The target was a toxin of the RelE/ParE family, from a type II toxin-antitoxin system in Bacteroidota. Its binding site spanned two helices and a neighbouring strand, mixing charged and hydrophobic side chains.

Target sequence: MTNGYKILWTDFALGELEKTIEYLQENWTDRELRNLAWAIEETLNLLSHNPNLFQASEIKKEIRRVIVANHNTLYYRVNDNTIEILSFFSNRQSPKKRKLK

Starting antibody Fv: VH: QVQLVQSGAEVKKPGASVKVSCKASGYTFTDYYIHWVRQAPGQGLEWVGWINPKFDTKFYAQKFRGRVTMTRDTSISTAYMELSRLRSDDTAVYYCARAPISSELFPYWFDPWGRGTLVTVSS VL: QAVLTQPPSVSGAPGQRVTISCTGSSSNIGKGYAVHWYQQLPGTAPKLLIYENNKRPSGVPDRFSGSKSGTSASLAITGLQAEDEADYYCQSFDGASFTVVFGGGTQLTVL

A model of the two together, with the target as the first chain:
């Protein structure tokens, strides 16, 4: 479909995303889940075509971050032709609780 | 050989619950999703939801939320689907199916499928 | 109603080519999610036939092929054989609902 960067999720980031999805289905409306799904897709599309679009994180310079659906932060790293999603984390948790590979 | 072996047919009354098992063999159980898909007699395929055995995370189709519970026991490589408050229109063959857990998000294709478990709900 | 639209039936004579369409929307196939195809012989579980639009698992003959364009996908079967008589389902992912979606199924009859 696209000629952009390939998106690869680490096990850690996938687990975090899945726990967020599970939480939303239990505690929130289908609208919030749809908004998250749309926001993730939009963010990944932007990243695949413009991997340096979002700011570097305060944790490490090679790691960048973006806010997704208001309450989540996606941390990623750009390699040759891939974007590695390192963490998908709720903004309600303290920054030092984020675990990056 | 990769296999998913499901529990046997069940006959239930409306209002009851059913729990179907799906025992995996021939692969590392925690490296793949287990999805559940049902098929009413003479009808098409209807997705119920998934469980990720590695993280014990679940996601259910909206139609089944509040009535379905998916669990697993990694010590015996077995996934379970329990459906409660059964109605006559829950009569269907319930399949479990394996899907890859990939570094690419949402690559849900199913191979293999279990042979299915017929659940009949009648008064 | 099924989220992905398939013709309810198709038919062909032995040796002929048939195609089965699968039409989705901008939230599933049109968003770039892959399309997978399953064959279901009478009284059996579905079997993976094509995955990731056009890939065949081991054991599936090369007379089965898949393609995707825009919001639609197609399964082609060449050299039609009597054992191809089955139901065929397409399947994708819908990003708007965050769910797996199936087509309604197509009954293939070999004349």
């Amino acid at each position: 479909m696209t000629n952009g960067y390939k998106i690869l999720w680490t096990d850690f980031a996938l687990g975090e995303l899945e726990k967020t999805i599970e939480y939303l289905q239990e505690n929130w409306t289908d609208r919030e889940l749809r908004n998250l799904a749309w926001a993730i897709e939009e963010t990944l599309n932007l990243l695949s075509h413009n991997p340096n679009l979002f700011q570097a994180s305060e944790i490490k310079k090679e790691i960048r971050r973006v806010i997704v659906a208001n309450h989540n932060t996606l941390y990623y790293r750009v390699n040759d032709n891939t974007i590695e999603i390192l963490s998908f984390f709720s903004n309600r948790q303290s920054p030092k609780k984020r675990k990056l590979k | 050989q990769v296999q998913l072996v499901q529990s046997g047919a069940e006959v239930k009354k409306p209002g009851a619950s059913v729990k179907v098992s799906c025992k995996a063999s021939g692969y590392t159980f925690t490296d793949y999703y287990i999805h559940w898909v049902r098929q009413a007699p003479g009808q098409g395929l209807e997705w119920v939801g998934w469980i990720n055995p590695k993280f014990d995370t679940k996601f259910y189709a909206q139609k089944f939320r509040g009535r379905v519970t998916m669990t697993r026991d990694t010590s015996i490589s077995t996934a379970y689907m329990e459906l409660s408050r059964l109605r006559s229109d829950d009569t269907a063959v319930y399949y479990c199916a394996r899907a890859p857990i990939s570094s690419e998000l949402f690559p849900y294709w199913f191979d293999p499928w279990g042979r299915g478990t017929l659940v009949t709900v009648s008064s | 109603q099924a989220v992905l639209t398939q013709p309810p039936s198709v038919s062909g004579a032995p040796g002929q080519r048939v195609t089965i369409s699968c039409t989705g929307s901008s939230s599933n196939i049109g968003k770039g999610y892959a399309v997978h195809w399953y064959q279901q012989l009478p009284g059996t579980a579905p079997k993976l036939l094509i995955y990731e639009n056009n890939k065949r698992p081991s054991g599936v003959p090369d007379r089965f092929s898949g393609s995707k364009s825009g919001t639609s996908a197609s399964l082609a079967i060449t050299g039609l054989q009597a054992e191809d008589e089955a139901d065929y389902y397409c399947q994708s992912f819908d990003g708007a609902s965050f769910t797996v979606v199936f087509g309604g199924g197509t009954q293939l009859t070999v004349l």

Every structure and every change in binding was computed, not measured. Numbering runs sequentially along each chain, and binder residues are labelled heavy or light.

In the starting model, heavy Tyr33, Asn52 and Thr57 hydrogen-bonded to target Glu18, with heavy Trp50 packed alongside. CDR-H2 followed that helix, CDR-H3 reached the strand around target Trp9, and the light chain met the other helix near target Glu41. Each trial was made from, and compared with, the best design so far, called the working design.

## Trial 1: Three loops

Heavy Phe59Gln, heavy Ser103Pro and light Gly32Pro together gave a large loss in predicted binding. Heavy Phe59 had rested on target Ile21, Gln25 and Leu33, heavy Ser103 had paired its backbone with target Trp9, and light Gly32 had grazed target Met1. The variant could not be placed reliably. Glutamine offers less hydrophobic surface, and proline restricts the backbone and lacks an amide hydrogen, so any of the substitutions could have contributed.

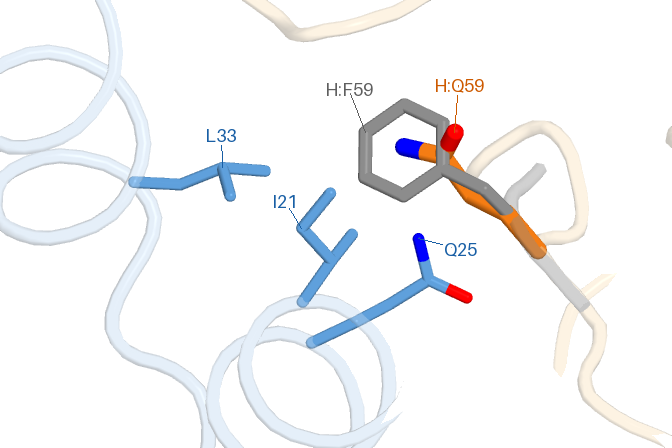
Heavy Phe59Gln, with the old side chain gray, the new one orange, and target Ile21, Gln25 and Leu33 blue. Only one of the repeated predictions is pictured each time, with dashes for its possible hydrogen bonds; the discussion ignores those that don't recur across predictions.

## Trial 2: Heavy 56

With heavy Asp56Gly in place, the target was predicted to be engaged about as well as by the working design. Either residue only brushed target Glu22, though heavy Lys58 lost its backbone hydrogen bond to that glutamate. The aspartate seemed to contribute little, and the working design stayed unchanged.

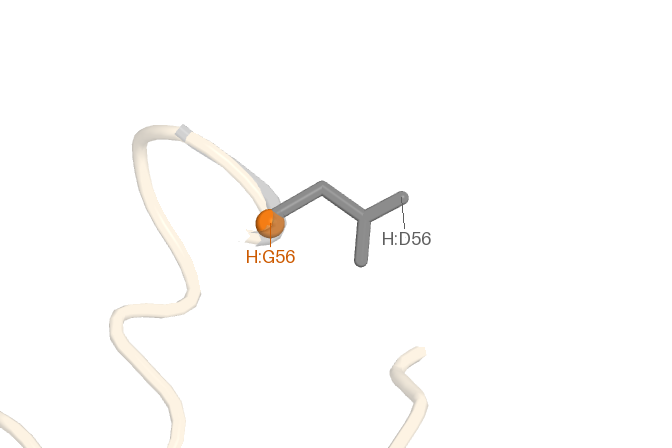
Heavy Asp56Gly, with no target residue near enough to draw.

## Trial 3: Heavy 55, 103 and 105

Next came heavy Phe55Asp, Ser103Thr and Leu105Phe, which sharply lowered predicted affinity. Heavy Phe55 had covered target Asp11 and Gly15, while heavy Ser103 and Leu105 had held the region around target Trp9. No dependable pose emerged. Repulsion between the new aspartate and target Asp11 or Glu18 was plausible but not isolated.

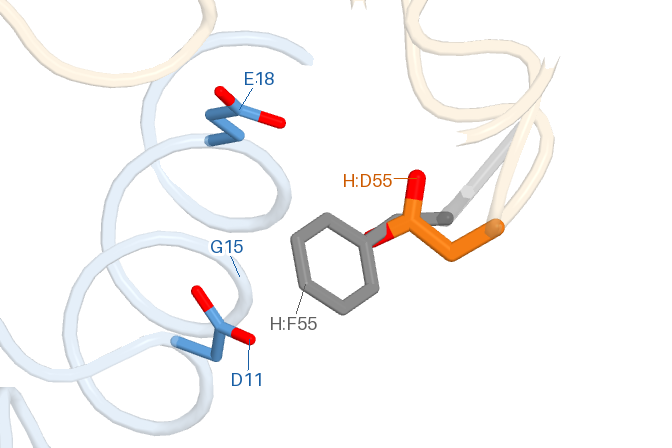
Heavy Phe55Asp, overlaid on the earlier pose, near target Asp11, Gly15 and Glu18.

## Trial 4: Heavy 50, 52 and 54

Heavy Trp50Arg, Asn52His and Lys54Asp within CDR-H2 disfavored predicted binding. The first two replaced partners of target Glu18, and the last reversed a charge that had formed a salt bridge with target Asp11. A poorer match to this acidic surface seemed likely, although the pose was too uncertain to show it.

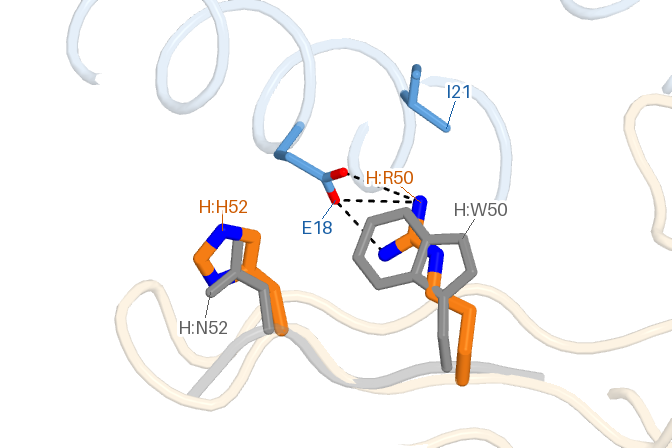
Heavy Asn52His and Trp50Arg beside target Glu18 and Ile21.

## Trial 5: Heavy 55

The heavy Phe55Met variant was little different from the working design in predicted binding and was not kept. Packing on target Asp11 and Gly15 gave way to glancing contact with target Gly15, Glu18 and Lys19, and heavy Lys54 lost its salt bridge. A flexible hydrophobic side chain apparently sufficed here.

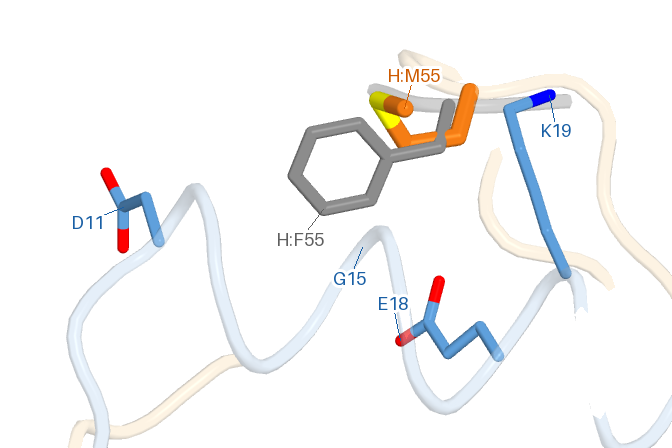
Heavy Phe55Met among target Asp11, Gly15, Glu18 and Lys19.

## Trial 6: Heavy 105

For heavy Leu105Phe, the computed result was rough parity with the working design, so leucine stayed. It had lain against target Trp9 and Leu17, whereas the larger ring met target Glu41. Heavy Ser103 lost its backbone pairing with target Trp9, while light Ala96 gained a backbone hydrogen bond to target Arg34, perhaps in compensation. This substitution alone therefore did not explain trial 3.

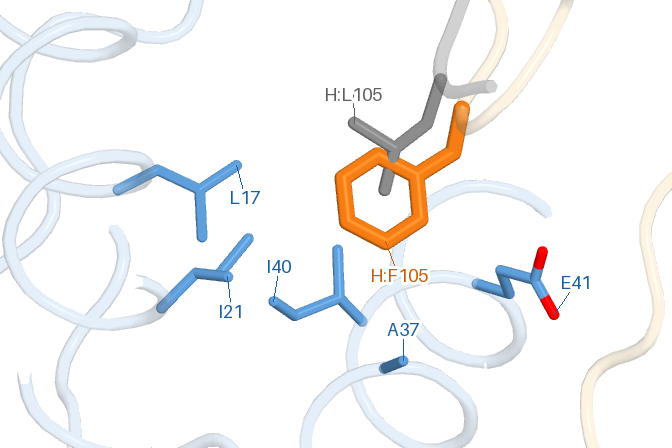
Heavy Leu105Phe near target Leu17, Ile40 and Glu41, with the old binder overlaid on the new pose.

## Trial 7: Heavy 104

With heavy Glu104Trp in place, predicted binding improved, and the variant became the working design. The glutamate had formed a salt bridge with target Lys6; tryptophan instead lay against target Ile7, Leu44, Asn45 and Ser48. Heavy Ser103 shifted its packing from target Leu8 to Ile7. Burying the broad indole ring probably outweighed the lost charge pair.

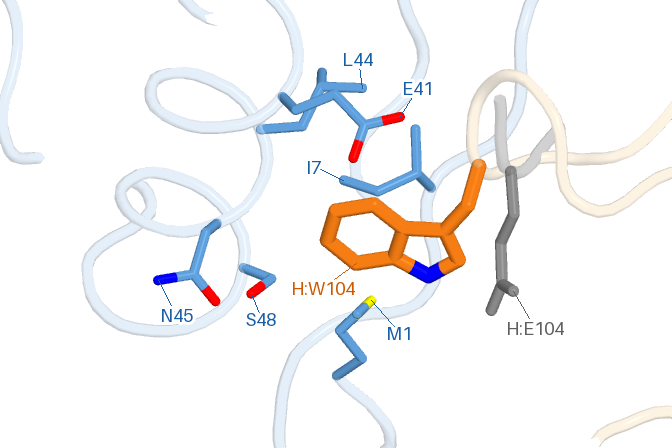
Heavy Glu104Trp near target Ile7, Leu44, Asn45 and Ser48, with the old binder overlaid on the new pose.

## Trial 8: Heavy 104 and light 99

Heavy Trp104Glu with light Thr99Tyr left predicted affinity about level, and the pair was not kept. The restored glutamate regained target Lys6, and light Lys31 formed a salt bridge with target Glu41. Neither residue at light 99 touched the target steadily. Since the reversion alone should have cost binding, the tyrosine seemed to help indirectly.

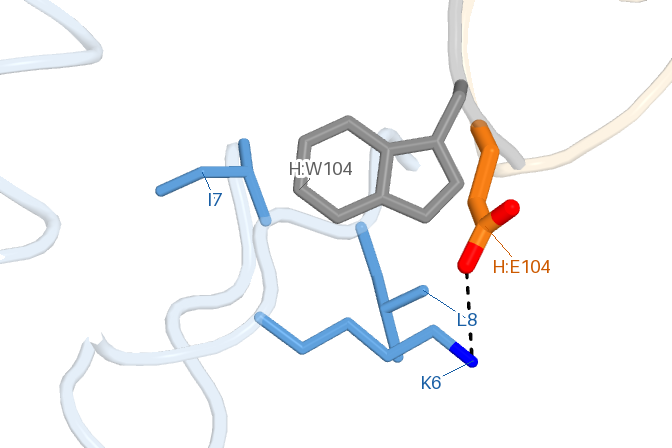
Heavy Trp104Glu near target Lys6, Ile7 and Leu8, with the old binder overlaid on the new pose.

## Trial 9: Heavy 55 and light 95

Heavy Phe55Tyr and light Gly95Tyr strongly disfavored predicted binding. Heavy Tyr55 hydrogen-bonded to the backbone of target Asp11, and light Tyr95 packed against target Arg34, which glycine had only grazed. However, packing was lost at target Ile7, Leu14 and Asn45, as was the heavy Lys58 hydrogen bond to target Gln25. The added bulk may have won local contacts at the expense of overall fit.

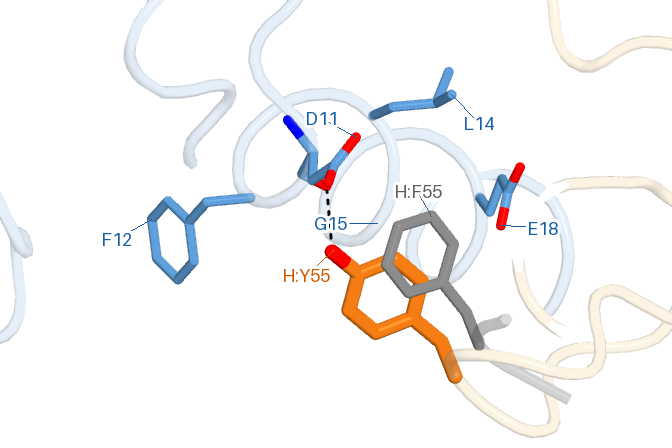
Heavy Phe55Tyr beside target Asp11, Leu14 and Gly15.

## Trial 10: Both CDR1 loops and CDR-H3

The variant with heavy Asp31Asn, heavy Trp104Glu and light Lys31Leu was a weaker predicted binder than the working design. Heavy 31 made no lasting contact before or after, and light Leu31 met target Trp38 as lysine had. This time heavy Glu104 found no steady partner, so the tryptophan's packing may simply have gone unreplaced.

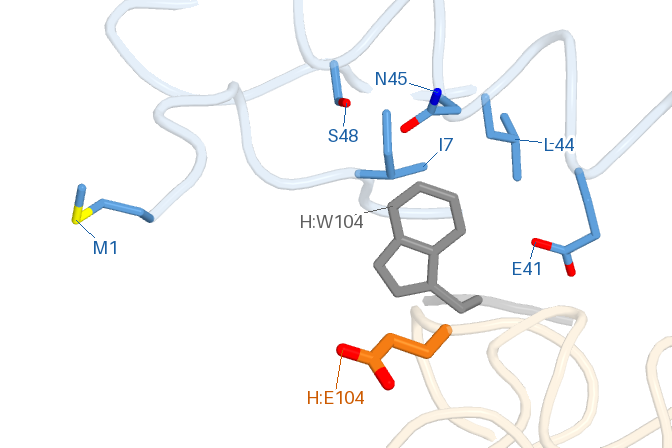
Heavy Trp104Glu with target Ile7, Leu44, Asn45 and Ser48.

## Trial 11: Heavy 52 and 59

For heavy Asn52Arg with Phe59Tyr, the computed result was a loss in binding. Tyrosine kept the phenylalanine's packing partners, and arginine formed salt bridges with target Asp11 and Glu18. Yet heavy Lys58 and Ser103 lost backbone hydrogen bonds to target Glu22 and Trp9, respectively. The long arginine may have unsettled the fit despite its suitable charge, though the tyrosine could not be excluded.

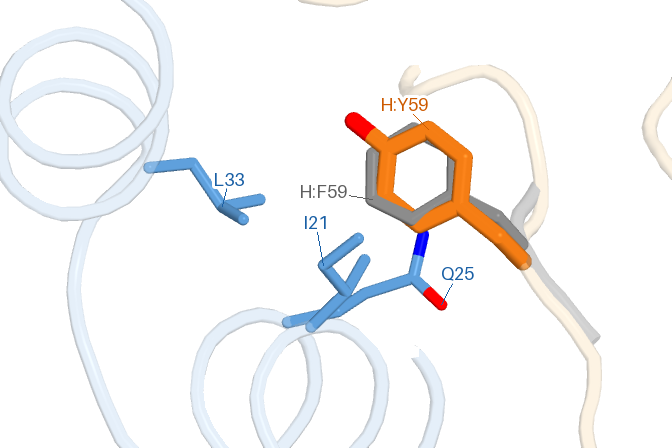
Heavy Phe59Tyr against target Ile21, Gln25 and Leu33.

## Trial 12: Heavy 104, light 31 and 99

With heavy Trp104Glu, light Lys31Leu and light Thr99Tyr in place, the target was predicted to be engaged better, and all three entered the working design. Heavy Glu104 again paired with target Lys6, and heavy Ser103 with the backbone of target Trp9. Light Leu31 covered target Glu41 as well as Trp38, while light Tyr99 still lacked steady contact.

Only the leucine distinguished this variant from trial 8, suggesting that nonpolar packing suited that spot better than a salt bridge. It had not sufficed in trial 10, which lacked light Tyr99 and carried heavy Asn31, so its value seemed to depend on context.

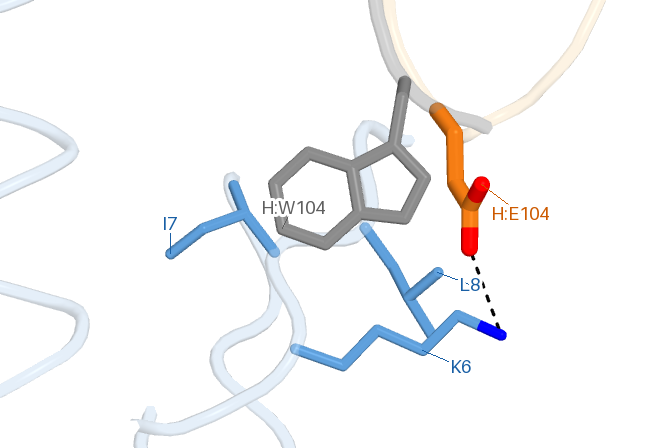
Heavy Trp104Glu beside target Lys6, Ile7 and Leu8, with the old binder overlaid on the new pose.

## Trial 13: Heavy 105, light 31 and 95

Heavy Leu105Ile, light Leu31Gly and light Gly95Ser greatly lowered predicted affinity. Heavy Ile105 left target Trp9 and Leu17 for Leu44, light Gly31 lost the leucine's packing, and light Ser95 stayed peripheral. The backbone pairing with target Trp9 and the light Tyr33 hydrogen bond to target Glu41 also vanished. The hold on both strand and helix appeared to loosen.

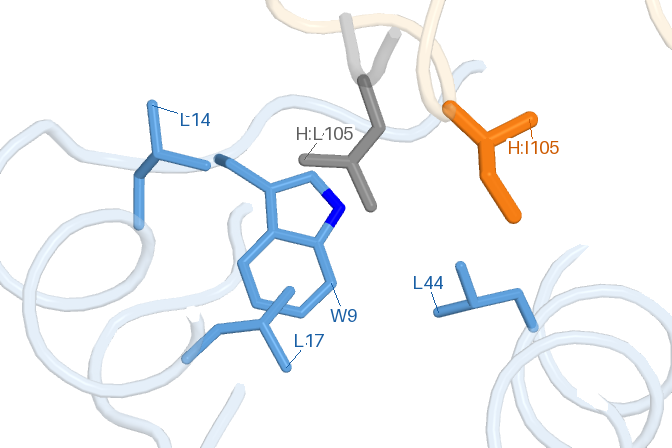
Heavy Leu105Ile among target Trp9, Leu14, Leu17 and Leu44.

## Trial 14: Heavy 57 and 106

Heavy Thr57Arg and Phe106Leu strongly disfavored modelled binding. Threonine had hydrogen-bonded to target Glu18 and packed against target Lys19, whereas phenylalanine had only skimmed target Leu17. Arginine may have been too long for the threonine's place, but without a trustworthy pose or separate substitutions the cause stayed open.

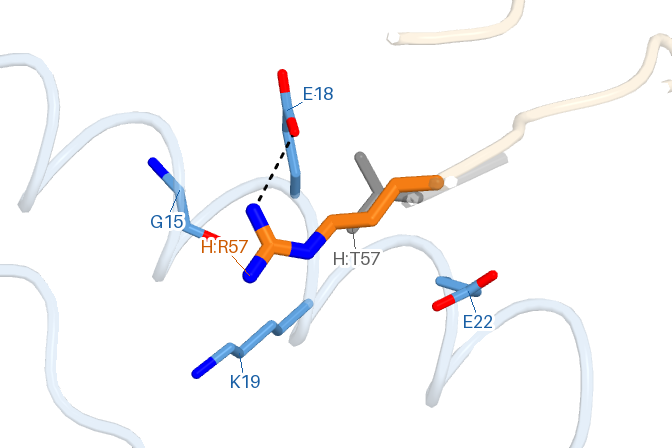
Heavy Thr57Arg near target Gly15, Glu18, Lys19 and Glu22.

## Trial 15: Heavy 104 and 105

The heavy Glu104Ser and Leu105Ile variant was a far weaker predicted binder. Serine gave up the salt bridge to target Lys6 and scarcely reached target Ile7, while isoleucine kept target Trp9 but lost Leu17. As in trial 13, branching close to the backbone may have fitted poorly at heavy 105, although isoleucine was never tried alone.

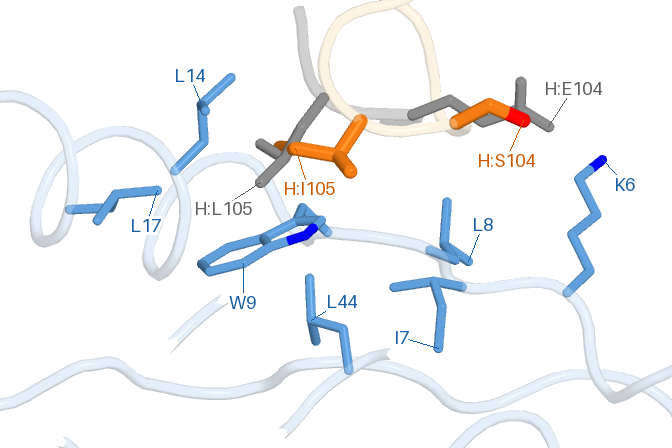
Heavy Leu105Ile and Glu104Ser with target Lys6, Ile7, Trp9 and Leu17.

## Trial 16: Heavy 56 and 109

For heavy Asp56Gly with Trp109Asp, the computed result was a gain in binding, and both joined the working design. Heavy 56 still only brushed target Glu22, and heavy 109 had no steady contact in either form, so their own contacts did not explain the gain. Elsewhere, heavy Phe55 added packing on target Leu14 and Glu18, and heavy Lys58 gained a salt bridge with target Glu22. The loops may have settled differently, but glycine alone had been neutral in trial 2, and neither substitution could take sole credit.

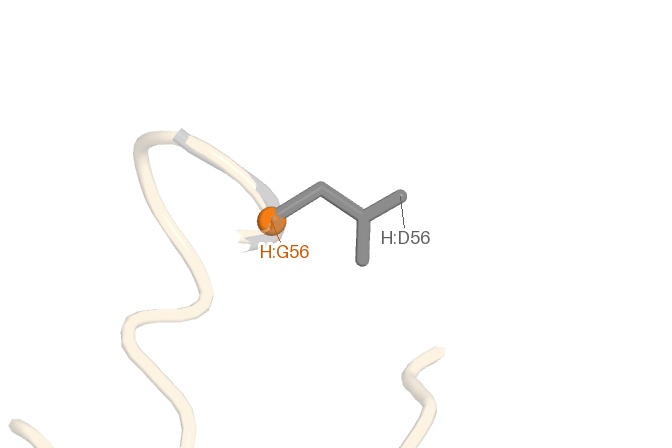
Heavy Asp56Gly, with no target residue within drawing distance.

## Trial 17: Heavy 52

With heavy Asn52Tyr in place, the target was predicted to be engaged far worse. Asparagine had hydrogen-bonded to target Glu18, and the variant had no reliable placement. This lone substitution suggested that a bulky ring could not fit among the residues surrounding that glutamate.

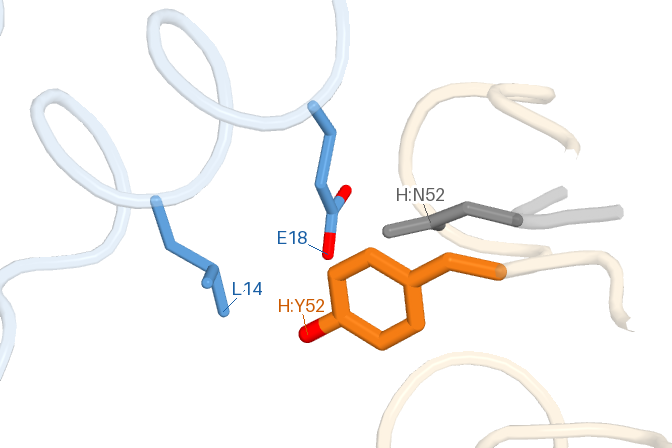
Heavy Asn52Tyr beside target Leu14 and Glu18.

## Trial 18: Heavy 33 and light 97

Heavy Tyr33Pro with light Ser97Asp sharply lowered predicted affinity. Proline removed a hydrogen-bond donor to target Glu18, and aspartate put a charge where serine had grazed target Leu33 and Ala37. Either could have hurt, and the modelled complex was too uncertain to distinguish them.

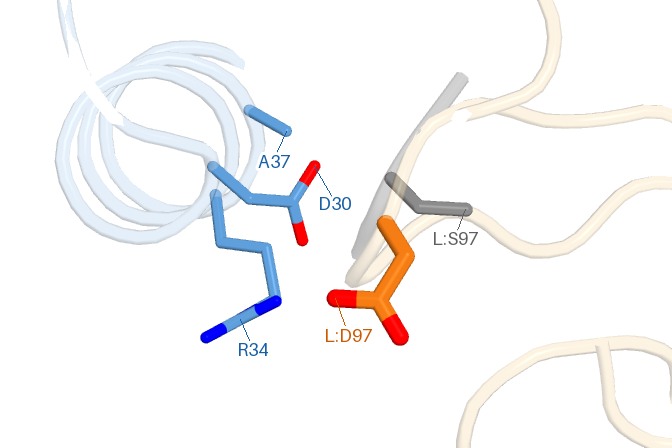
Light Ser97Asp, overlaid on the earlier pose, near target Asp30, Arg34 and Ala37.

## What the predictions favored

The best design came from trial 16, with a confidently modelled interface and far better predicted binding than the start. It carried heavy Asp56Gly and Trp109Asp and light Lys31Leu and Thr99Tyr.

Final sequence: VH: QVQLVQSGAEVKKPGASVKVSCKASGYTFTDYYIHWVRQAPGQGLEWVGWINPKFGTKFYAQKFRGRVTMTRDTSISTAYMELSRLRSDDTAVYYCARAPISSELFPYDFDPWGRGTLVTVSS VL: QAVLTQPPSVSGAPGQRVTISCTGSSSNIGLGYAVHWYQQLPGTAPKLLIYENNKRPSGVPDRFSGSKSGTSASLAITGLQAEDEADYYCQSFDGASFYVVFGGGTQLTVL

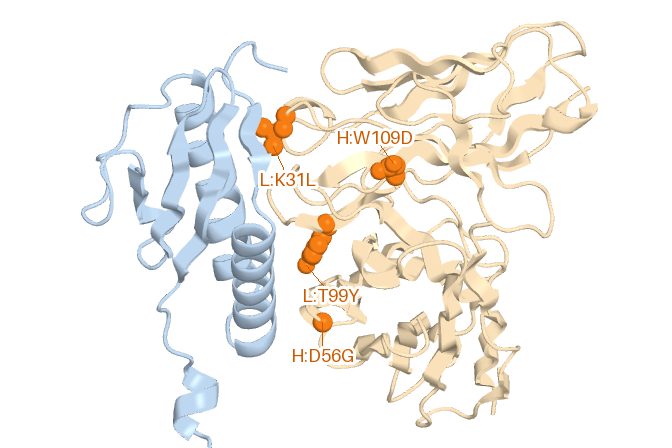
The final complex, with the target pale blue, the binder pale orange, and side chains that differ from the start as orange spheres.

The predictions favored surrounding target Glu18 with heavy Tyr33 and Trp50 and with compact hydrogen-bond donors at heavy 52 and 57. Hydrophobic side chains carried the nearby packing: heavy Phe55 over target Gly15, where methionine also served, heavy Phe59 and light Phe98 on target Ile21 and Leu33, and heavy Leu105 and Phe106 on target Leu17. Positive heavy Lys54, Lys58 and Arg65 matched target Asp11, Glu22 and Asp30, respectively.

At the strand, the favored arrangement paired the backbones of heavy Ser103 and target Trp9, with heavy Glu104 reaching target Lys6; tryptophan at heavy 104 offered an alternative through packing. On the other helix, light Leu31 and Tyr33 met target Glu41, and light Tyr99 ultimately hydrogen-bonded to target Asp30.

The clearest thing to avoid was a bulky ring at heavy 52. With less certainty, because the substitutions came in groups, the predictions also disfavored prolines in contacting loops, arginines crowding target Glu18, acidic residues at heavy 54 or 55, and isoleucine at heavy 105.